Shaping a nanobody against ferredoxin:thioredoxin reductase

The surface our binder covers on ferredoxin:thioredoxin reductase is part helix and part loop. The helical part mixes acidic and hydrophobic side chains and runs toward an arginine and a tyrosine. Beside it lie a loop carrying proline, cysteine and charged residues, and a stretch near the end of the chain.

Here is the target: MSKTKKEKNIEDTRKFVEMVAKKNAWKLTRDVEFLDSIIDGLNANYNRYGYYSCPCRDGDGVKEEDKDIICPCDYCIPDQEEYGHCYCGLYLTQDFYDSGKETQGIPERRPL

And here is the starting binder, a nanobody of 112 residues: EVQLVESGGGLVQAGGSLRLSCVASGITVRLYYMAWYRQPPGNERDWVATIFSHNIEYADSVKGRFTVSRDNAKNTLYLQMNSLEPEDTATYYCWDKFHQIWGQGTLVTVSS

Modelled complex:
Amino acid sequence: MSKTKKEKNIEDTRKFVEMVAKKNAWKLTRDVEFLDSIIDGLNANYNRYGYYSCPCRDGDGVKEEDKDIICPCDYCIPDQEEYGHCYCGLYLTQDFYDSGKETQGIPERRPL
Amino acid sequence: EVQLVESGGGLVQAGGSLRLSCVASGITVRLYYMAWYRQPPGNERDWVATIFSHNIEYADSVKGRFTVSRDNAKNTLYLQMNSLEPEDTATYYCWDKFHQIWGQGTLVTVSS
């Protein structure tokens, strides 16, 4: 799969995730191995599609159709409000992080 | 590198059960987005089930009959197939979305 734009490496993607969390006052999952796997998935998606599509969902690979699941996805805030963490389990509210609870599977909020 | 090896396929009578295995190397099945697909003879690959984190999804055609699970200690993904029908005859593949890697497949033949 060939790309004409600058590729991202793992450290670029980690910095992106950390910046998103900092900007939104969110915490990242305590599960460091899982965090690394999500970063790997985001990095692969960026290099494949040209944007950080959610690695926990099967997007269409067309940016216009995937806009709602570009990290951080449109559902991240309402999921955090209801469950304390996003669908992927990557981003946590401060309270959830402080609780020490493990993330759980939550219902898909994405329509259709 | 990432390798996936399926096994457990064979000939089974309608109504029977089989458990397929997908042994992974180069990734950790607990941490990665993985799926089962199947390719009936002469047809395209059809999605069967997906597992990532705490989230498991099934195609409508197999829901209630098939169950995905994993054994993290053996780094193995399973597909338990019950109440098999002739229409389930296919080569079954394990897939790692992040790396876009397929296994070699294991053939399941369901006889009437």

Numbering runs sequentially along each chain, without an antibody numbering scheme, and CDR1, CDR2 and CDR3 are the nanobody's binding loops. Every structure and effect here comes from a prediction model, and real binding may differ. Each mutant is made from the best design so far, which we call the working design, and is compared with it. At the outset, the model cannot place the binder reliably on the target.

We begin with M34L+N55T+F98W, which is predicted to benefit binding. The binder now settles into a defined position. Its W98, in CDR3, lies against target S37, I38, G41 and P55, donates a hydrogen bond to the P55 backbone, and uses its own backbone to bond with R48. Tryptophan offers a broad ring and an NH group that phenylalanine lacks, which plausibly suits the exposed surface around a glycine. Binder L34 in CDR1 makes no lasting contact, and T55 in CDR2 only grazes target Y87. W98 is the tempting explanation, but the substitutions arrive together and share the credit. This mutant becomes the working design.

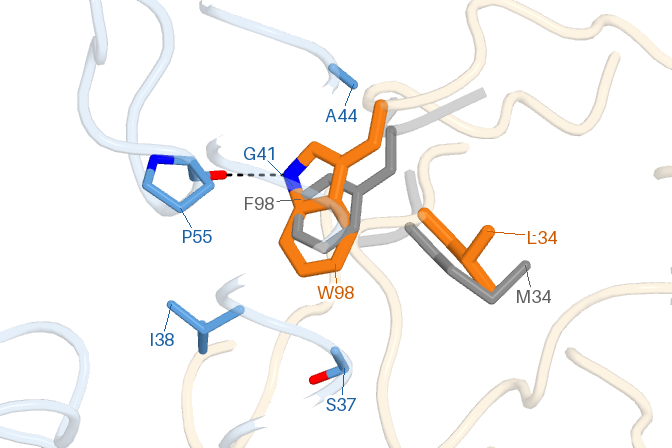
Binder substitutions F98W and M34L with target S37, I38, G41, A44 and P55, with old side chains in gray, new ones in orange and target residues in blue. Dashes in these pictures mark polar contacts in a single prediction; a bond that most other predictions lack is treated as absent in the text.

The CDR2 substitution S53G is expected to weaken binding. Binder S53 only brushes target F34, yet with glycine the model no longer finds a dependable arrangement. So faint a contact hardly explains this. Glycine may loosen the loop in this particular design, and we keep serine.

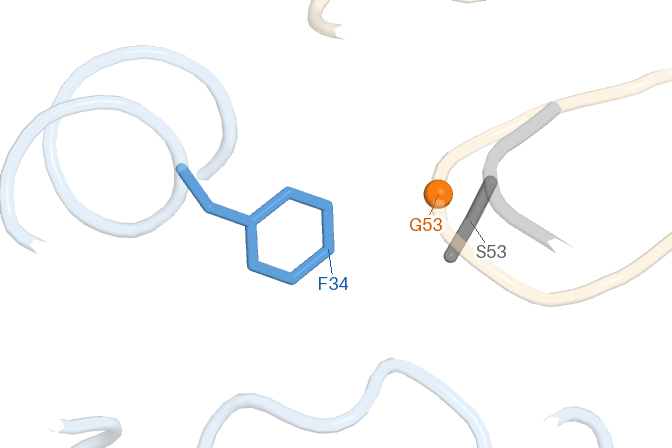
Binder S53G with target F34.

Following R30G+Y33R+H54Y, the binder is predicted to bind much more weakly. In the working design, CDR1 has R30 forming salt bridges with target D31 and E33, and Y33 resting against C56. In CDR2, H54 touches target Q104 and G105 and hydrogen bonds to the T103 backbone. The mutant has no reliable placement. Losing a positive charge beside acidic residues could be costly, but we cannot separate that from the other changes.

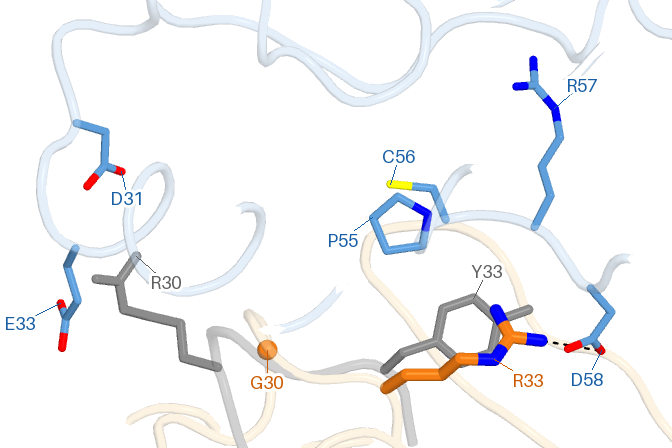
Binder Y33R and R30G with target D31, E33, P55, C56, R57 and D58.

The Y32I+Y33F+Q100R variant is modelled to form a far looser complex than the working design. Binder Y32, in CDR1, lies along target S37 and D40 and hydrogen bonds to D40, a bond isoleucine's side chain cannot make. Phenylalanine keeps the ring that meets target C56 but drops the hydroxyl, while arginine replaces a CDR3 glutamine that leans on target R48. With the mutant's position uncertain, no single substitution can take the blame.

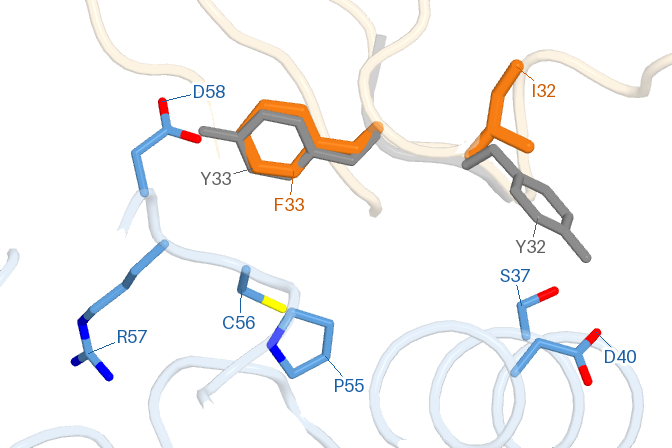
Binder Y33F and Y32I with target S37, D40, P55, C56, R57 and D58.

For binding, L31P+Y33S+H54A is predicted to be very harmful. Binder L31, in CDR1, sits against target E33 and F34, and its backbone hydrogen bonds to S37. Proline restricts the backbone and removes its NH, which could disturb that arrangement. Serine and alanine also take away the rings that meet target C56 and the T103 to G105 stretch. The model cannot settle on a complex.

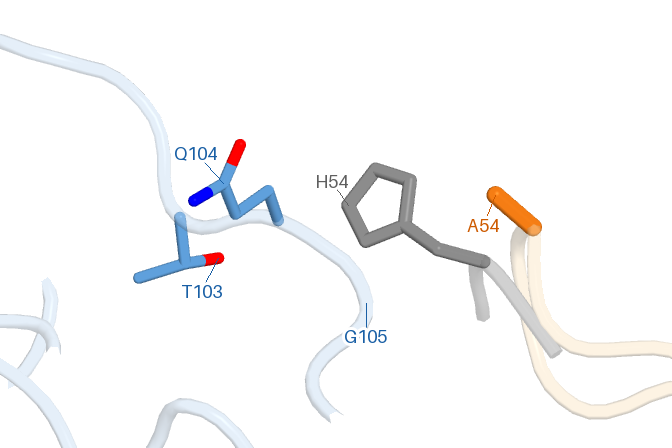
Binder H54A with target T103, Q104 and G105, the variant laid onto the earlier design's pose.

In CDR1 and CDR3, L31S+Y32K+W98Y is expected to weaken binding greatly. Again the placement becomes uncertain. Serine offers less hydrophobic surface to target F34, lysine trades the ring beside S37 and D40 for a flexible charged chain, and tyrosine cannot reproduce the shape of tryptophan between the helix and P55. Any or all of these may matter.

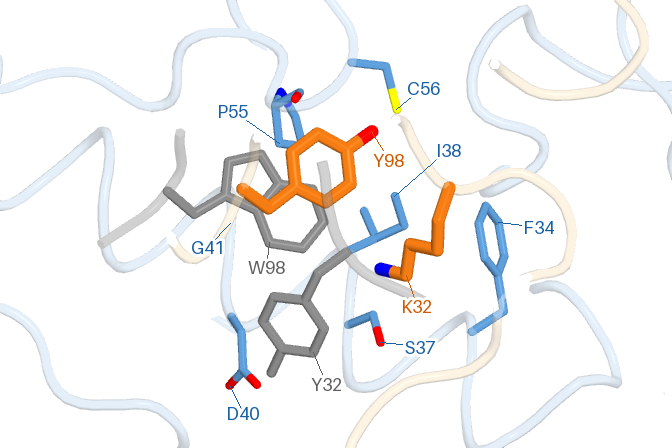
Binder W98Y and Y32K with target F34, S37, I38, D40, G41, P55 and C56.

With Y33V+E57Y+H99S, predicted binding is much weaker, and no clear complex emerges. Binder E57 in CDR2 only skims target Y87, and H99 in CDR3 only skims D40 and R48. The substantial contact at stake is binder Y33 against target C56, which a short valine may not reach. That makes Y33V a suspect, though it is not tested alone.

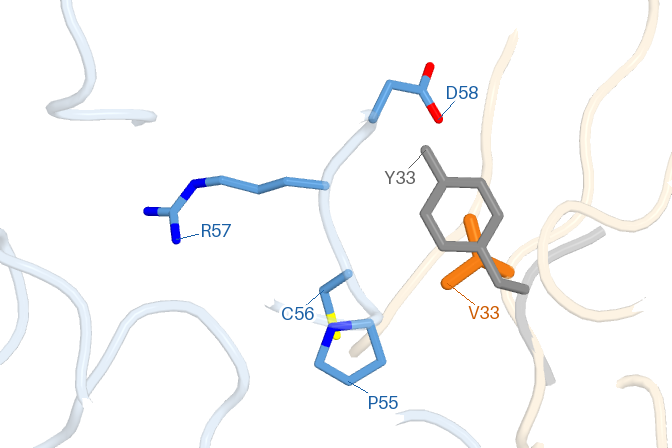
Binder Y33V with target P55, C56, R57 and D58.

The complex with the L31V+H54D+E57H variant is predicted to be far tighter than that of the working design. Binder V31 retains the contacts with target E33 and F34 and the backbone bond to S37, and now also nestles against S37. Binder D54 stays against Q104 and hydrogen bonds to the G105 backbone, where histidine bonded to T103. Aspartate is well suited to accepting a bond from a backbone NH. H57 has no persistent contact.

Elsewhere, binder T28 gains a hydrogen bond to target E33, and binder K97 gains one to the P55 backbone. Perhaps the smaller side chains let the whole binder seat more closely. We carry all three substitutions into the working design.

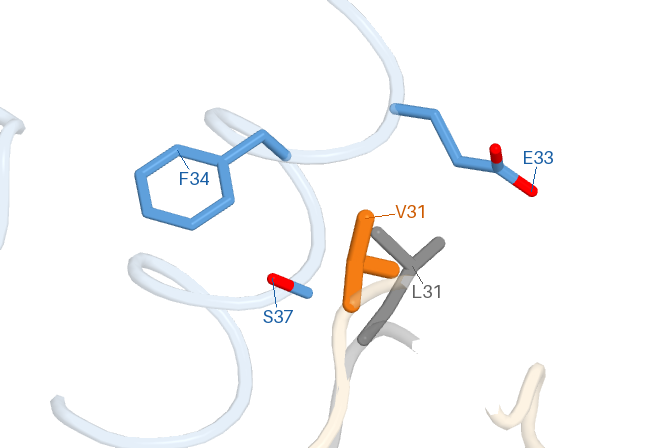
Binder L31V with target E33, F34 and S37.

Q100D is predicted to be harmful to binding. An acid near target R48 sounds attractive, but aspartate is shorter than glutamine and makes no consistent contact, so the packing against R48 disappears. The neighbors shift too. Binder Y33 trades its contact with C56 for a hydrogen bond to D58, K97 trades its bond to P55 for a backbone bond to R48, and W98 loses I38. The new bonds apparently do not repay those losses, and glutamine stays.

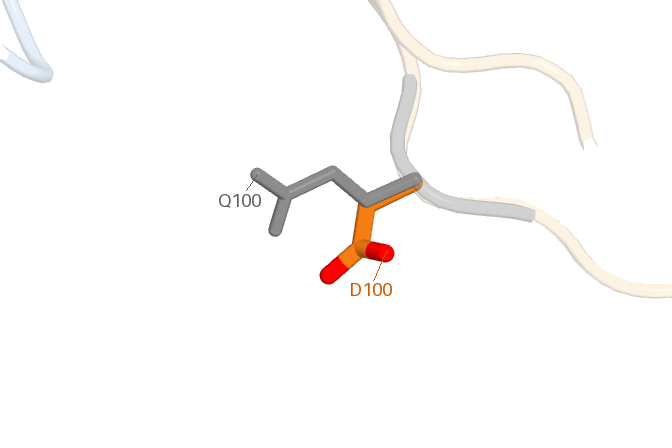
Close-up of binder Q100D, with the old binder laid onto the new pose and no target residue near enough to draw.

The CDR2 substitution F52Y is expected to weaken binding sharply. Binder F52 fits against target F34, I38 and C56. Tyrosine keeps F34 and C56 but loses I38. The only chemical difference is a hydroxyl, so the likely reading is that this hydrophobic patch has neither room nor a partner for it.

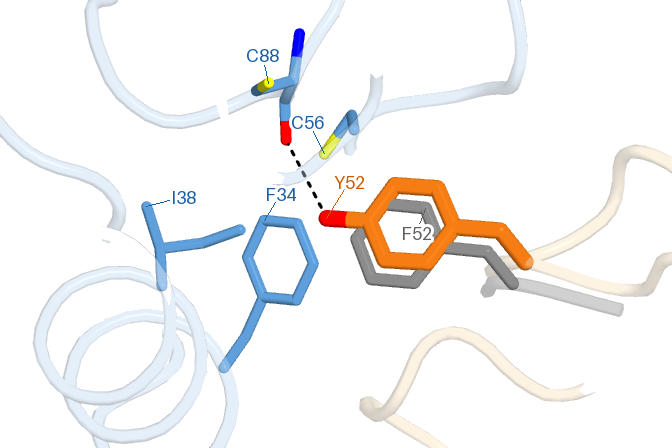
Binder F52Y with target F34, I38, C56 and C88.

Following Y32M, the binder is predicted to hold the target much more weakly, and the model cannot position it with confidence. Methionine supplies hydrophobic bulk, but has neither a flat ring to lay along target S37 and D40 nor a hydroxyl to bond with D40. Bulk alone seems insufficient.

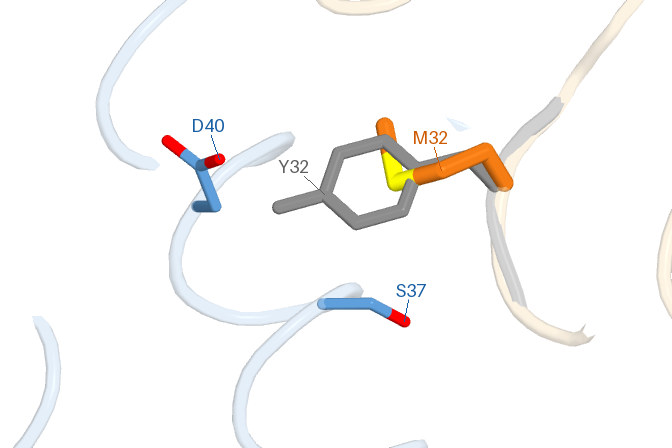
Binder Y32M with target S37 and D40, the variant laid onto the earlier design's pose.

The Y32P variant is modelled to bind far less tightly than the working design. Its placement is also unresolved. Proline gives up the same aromatic surface and the same bond to target D40, and may additionally distort CDR1.

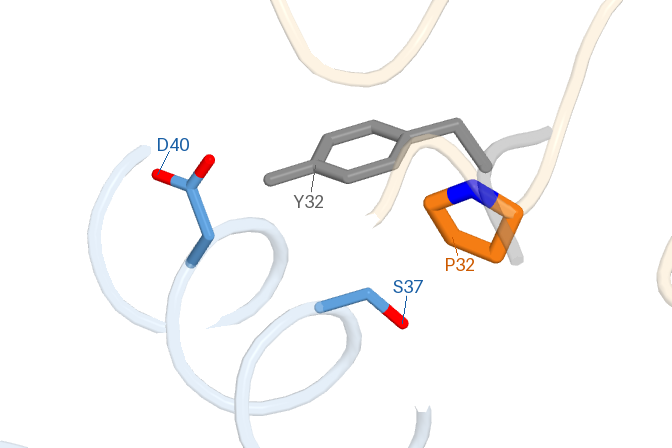
Binder Y32P with target S37 and D40, the variant laid onto the earlier design's pose.

For binding, Y32R is predicted to be strongly detrimental. Here we do get a defined complex, and arginine forms a salt bridge with target D40. But tyrosine's packing on S37 and D40 is gone, as is the bond from binder K97 to the P55 backbone. Taken together, the substitutions at 32 suggest that this site needs a ring and a hydrogen bond donor together, and that a complementary charge is no replacement.

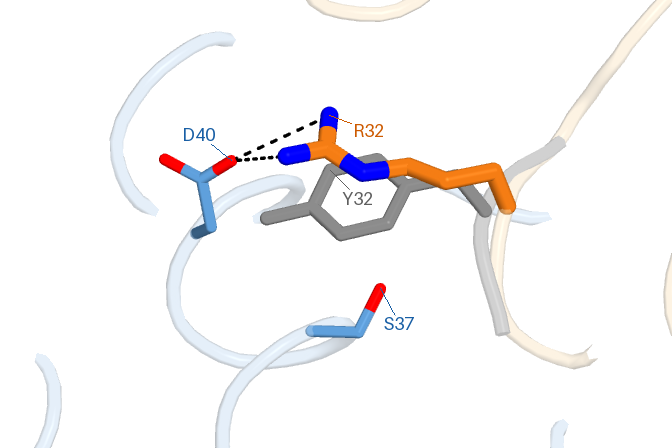
Binder Y32R with target S37 and D40.

The CDR3 substitution Q100R is expected to strengthen binding. Arginine keeps the contact with target R48 and adds a hydrogen bond to Y49. It does put like charges close together, but arginines can lie alongside one another, and the extra reach plausibly outweighs the repulsion. This substitution was also part of Y32I+Y33F+Q100R, on an earlier design, so a poor combination need not condemn each of its members. R100 joins the working design.

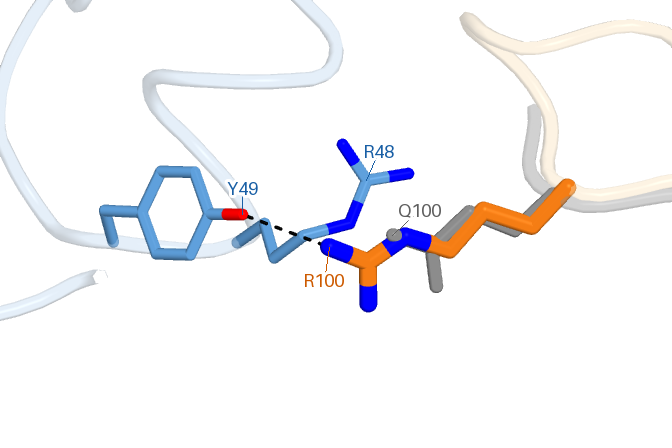
Binder Q100R with target R48 and Y49.

With R100S, predicted binding falls a long way. Serine relieves the charge repulsion, but scarcely reaches target R48 and loses the bond to Y49. The losses spread to the bonds from binder T28 to E33 and binder K97 to P55, and to the contact of W98 with I38. Like aspartate, serine appears too short to support this edge of the interface.

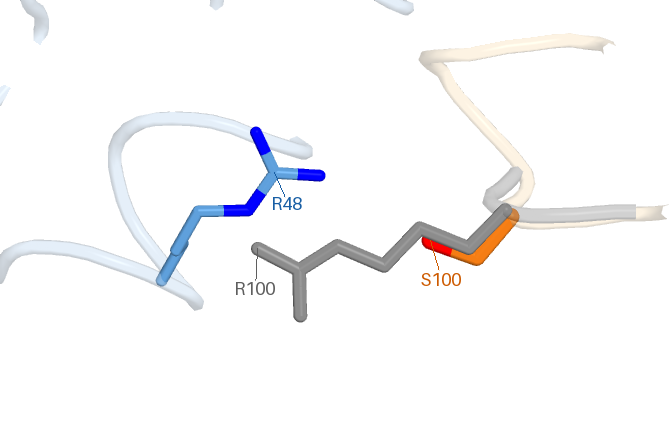
Binder R100S with target R48, the old binder laid onto the new pose.

The V31L+D54H+R100Q variant is predicted to make a much looser complex than the working design. These reversions restore the earlier contacts. Binder L31 no longer fits against target S37, H54 bonds to T103 in place of G105, and Q100 does not bond to Y49. Binder T28 lets go of E33, and K97 of P55. Since H57 is still present, it evidently cannot sustain those added bonds by itself.

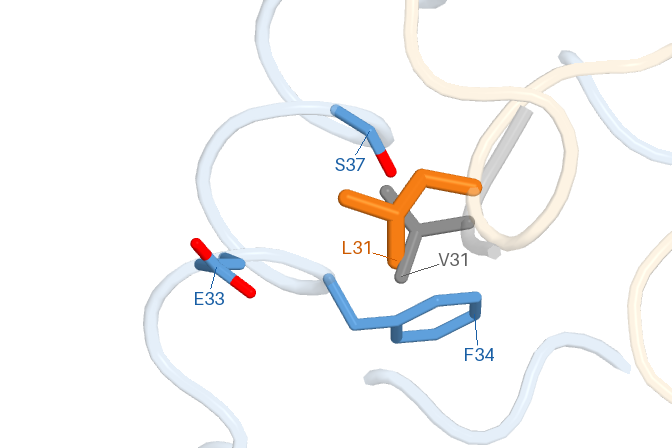
Binder V31L with target E33, F34 and S37.

T28N+F52E+T55V is predicted to do great harm to binding. The model loses its clear placement of the binder. In CDR1, the threonine that touches and bonds to target E33 is replaced, while the change at 55 affects only a glancing contact with G105. Glutamate at 52 would bring a charge to the hydrophobic patch of target F34, I38 and C56. Given the result with tyrosine there, it is a likely contributor, though not an isolated one.

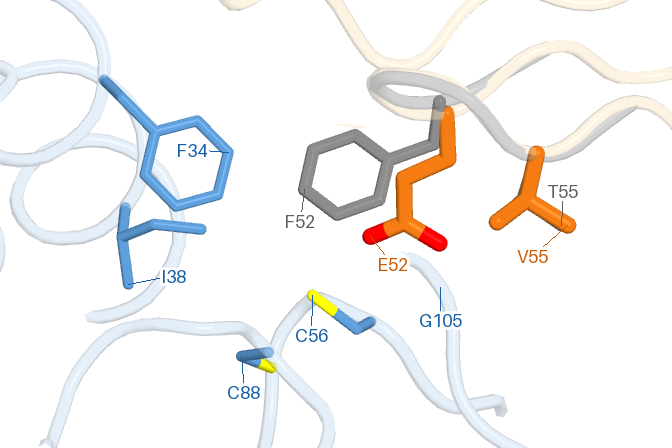
Binder F52E and T55V with target F34, I38, C56, C88 and G105, the variant laid onto the earlier design's pose.

The CDR1 substitution R30K is expected to weaken binding. Lysine keeps the salt bridge to target E33 but loses D31, and binder T28 no longer rests against E33. The charge is unchanged, so shape probably matters: arginine's broad, forked tip can span neighboring acids more readily than lysine's amine. We keep arginine.

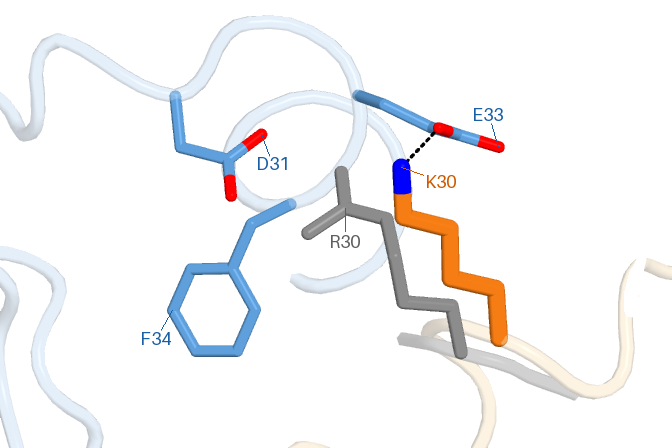
Binder R30K with target D31, E33 and F34.

Following S53G, now made on the current working design, the binder is predicted to bind about as strongly as before. Only the faint contact with target F34 disappears. The same substitution was unfavorable earlier, so perhaps a better anchored interface tolerates a more flexible loop. With no gain, serine stays.

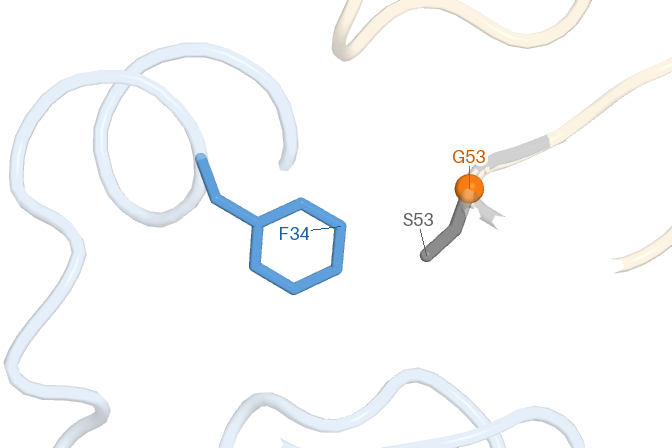
Binder S53G with target F34.

The best design overall therefore carries L31V+M34L+H54D+N55T+E57H+F98W+Q100R. It is predicted to bind far better than the start, with a confidently modelled interface.

Its sequence is: EVQLVESGGGLVQAGGSLRLSCVASGITVRVYYLAWYRQPPGNERDWVATIFSDTIHYADSVKGRFTVSRDNAKNTLYLQMNSLEPEDTATYYCWDKWHRIWGQGTLVTVSS

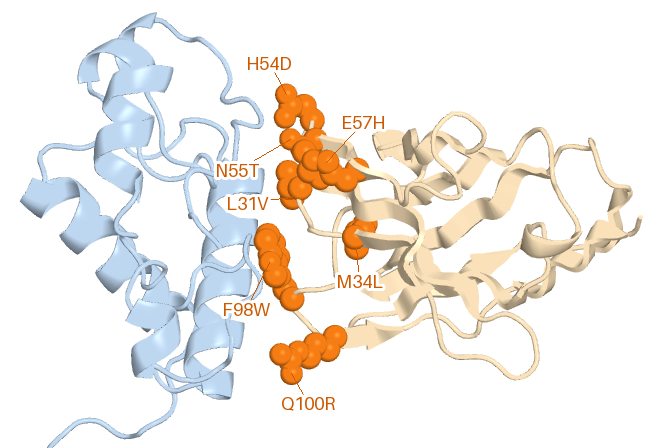
The whole final complex, with the target in pale blue, the binder in pale orange and the side chains that differ from the start as orange spheres.

So what does this target want? At the center, the predictions favor aromatic side chains: binder F52 against target F34, I38 and C56, binder W98 between the helix and P55, and binder Y32 lying along S37 and bonding to D40. Binder Y33 covers C56, though it was never changed alone. Compact V31 against the helix and D54 bonding to the G105 backbone are favored as part of a group.

Around that center, they favor long side chains and well placed polar groups. Binder R30 spans target D31 and E33, with T28 also bonding to E33. Binder R100 runs along R48 to reach Y49. In the final model, binder K97 bonds to the backbone of P55 and R57 and pairs with D58, while binder H99 bonds to D40.

The predictions argue against adding polarity at binder position 52, giving up the tyrosine at 32, swapping arginine for lysine at 30, and placing short side chains at 100. On this surface, they favor a side chain that fits and reaches its partners over one that merely has the opposite charge.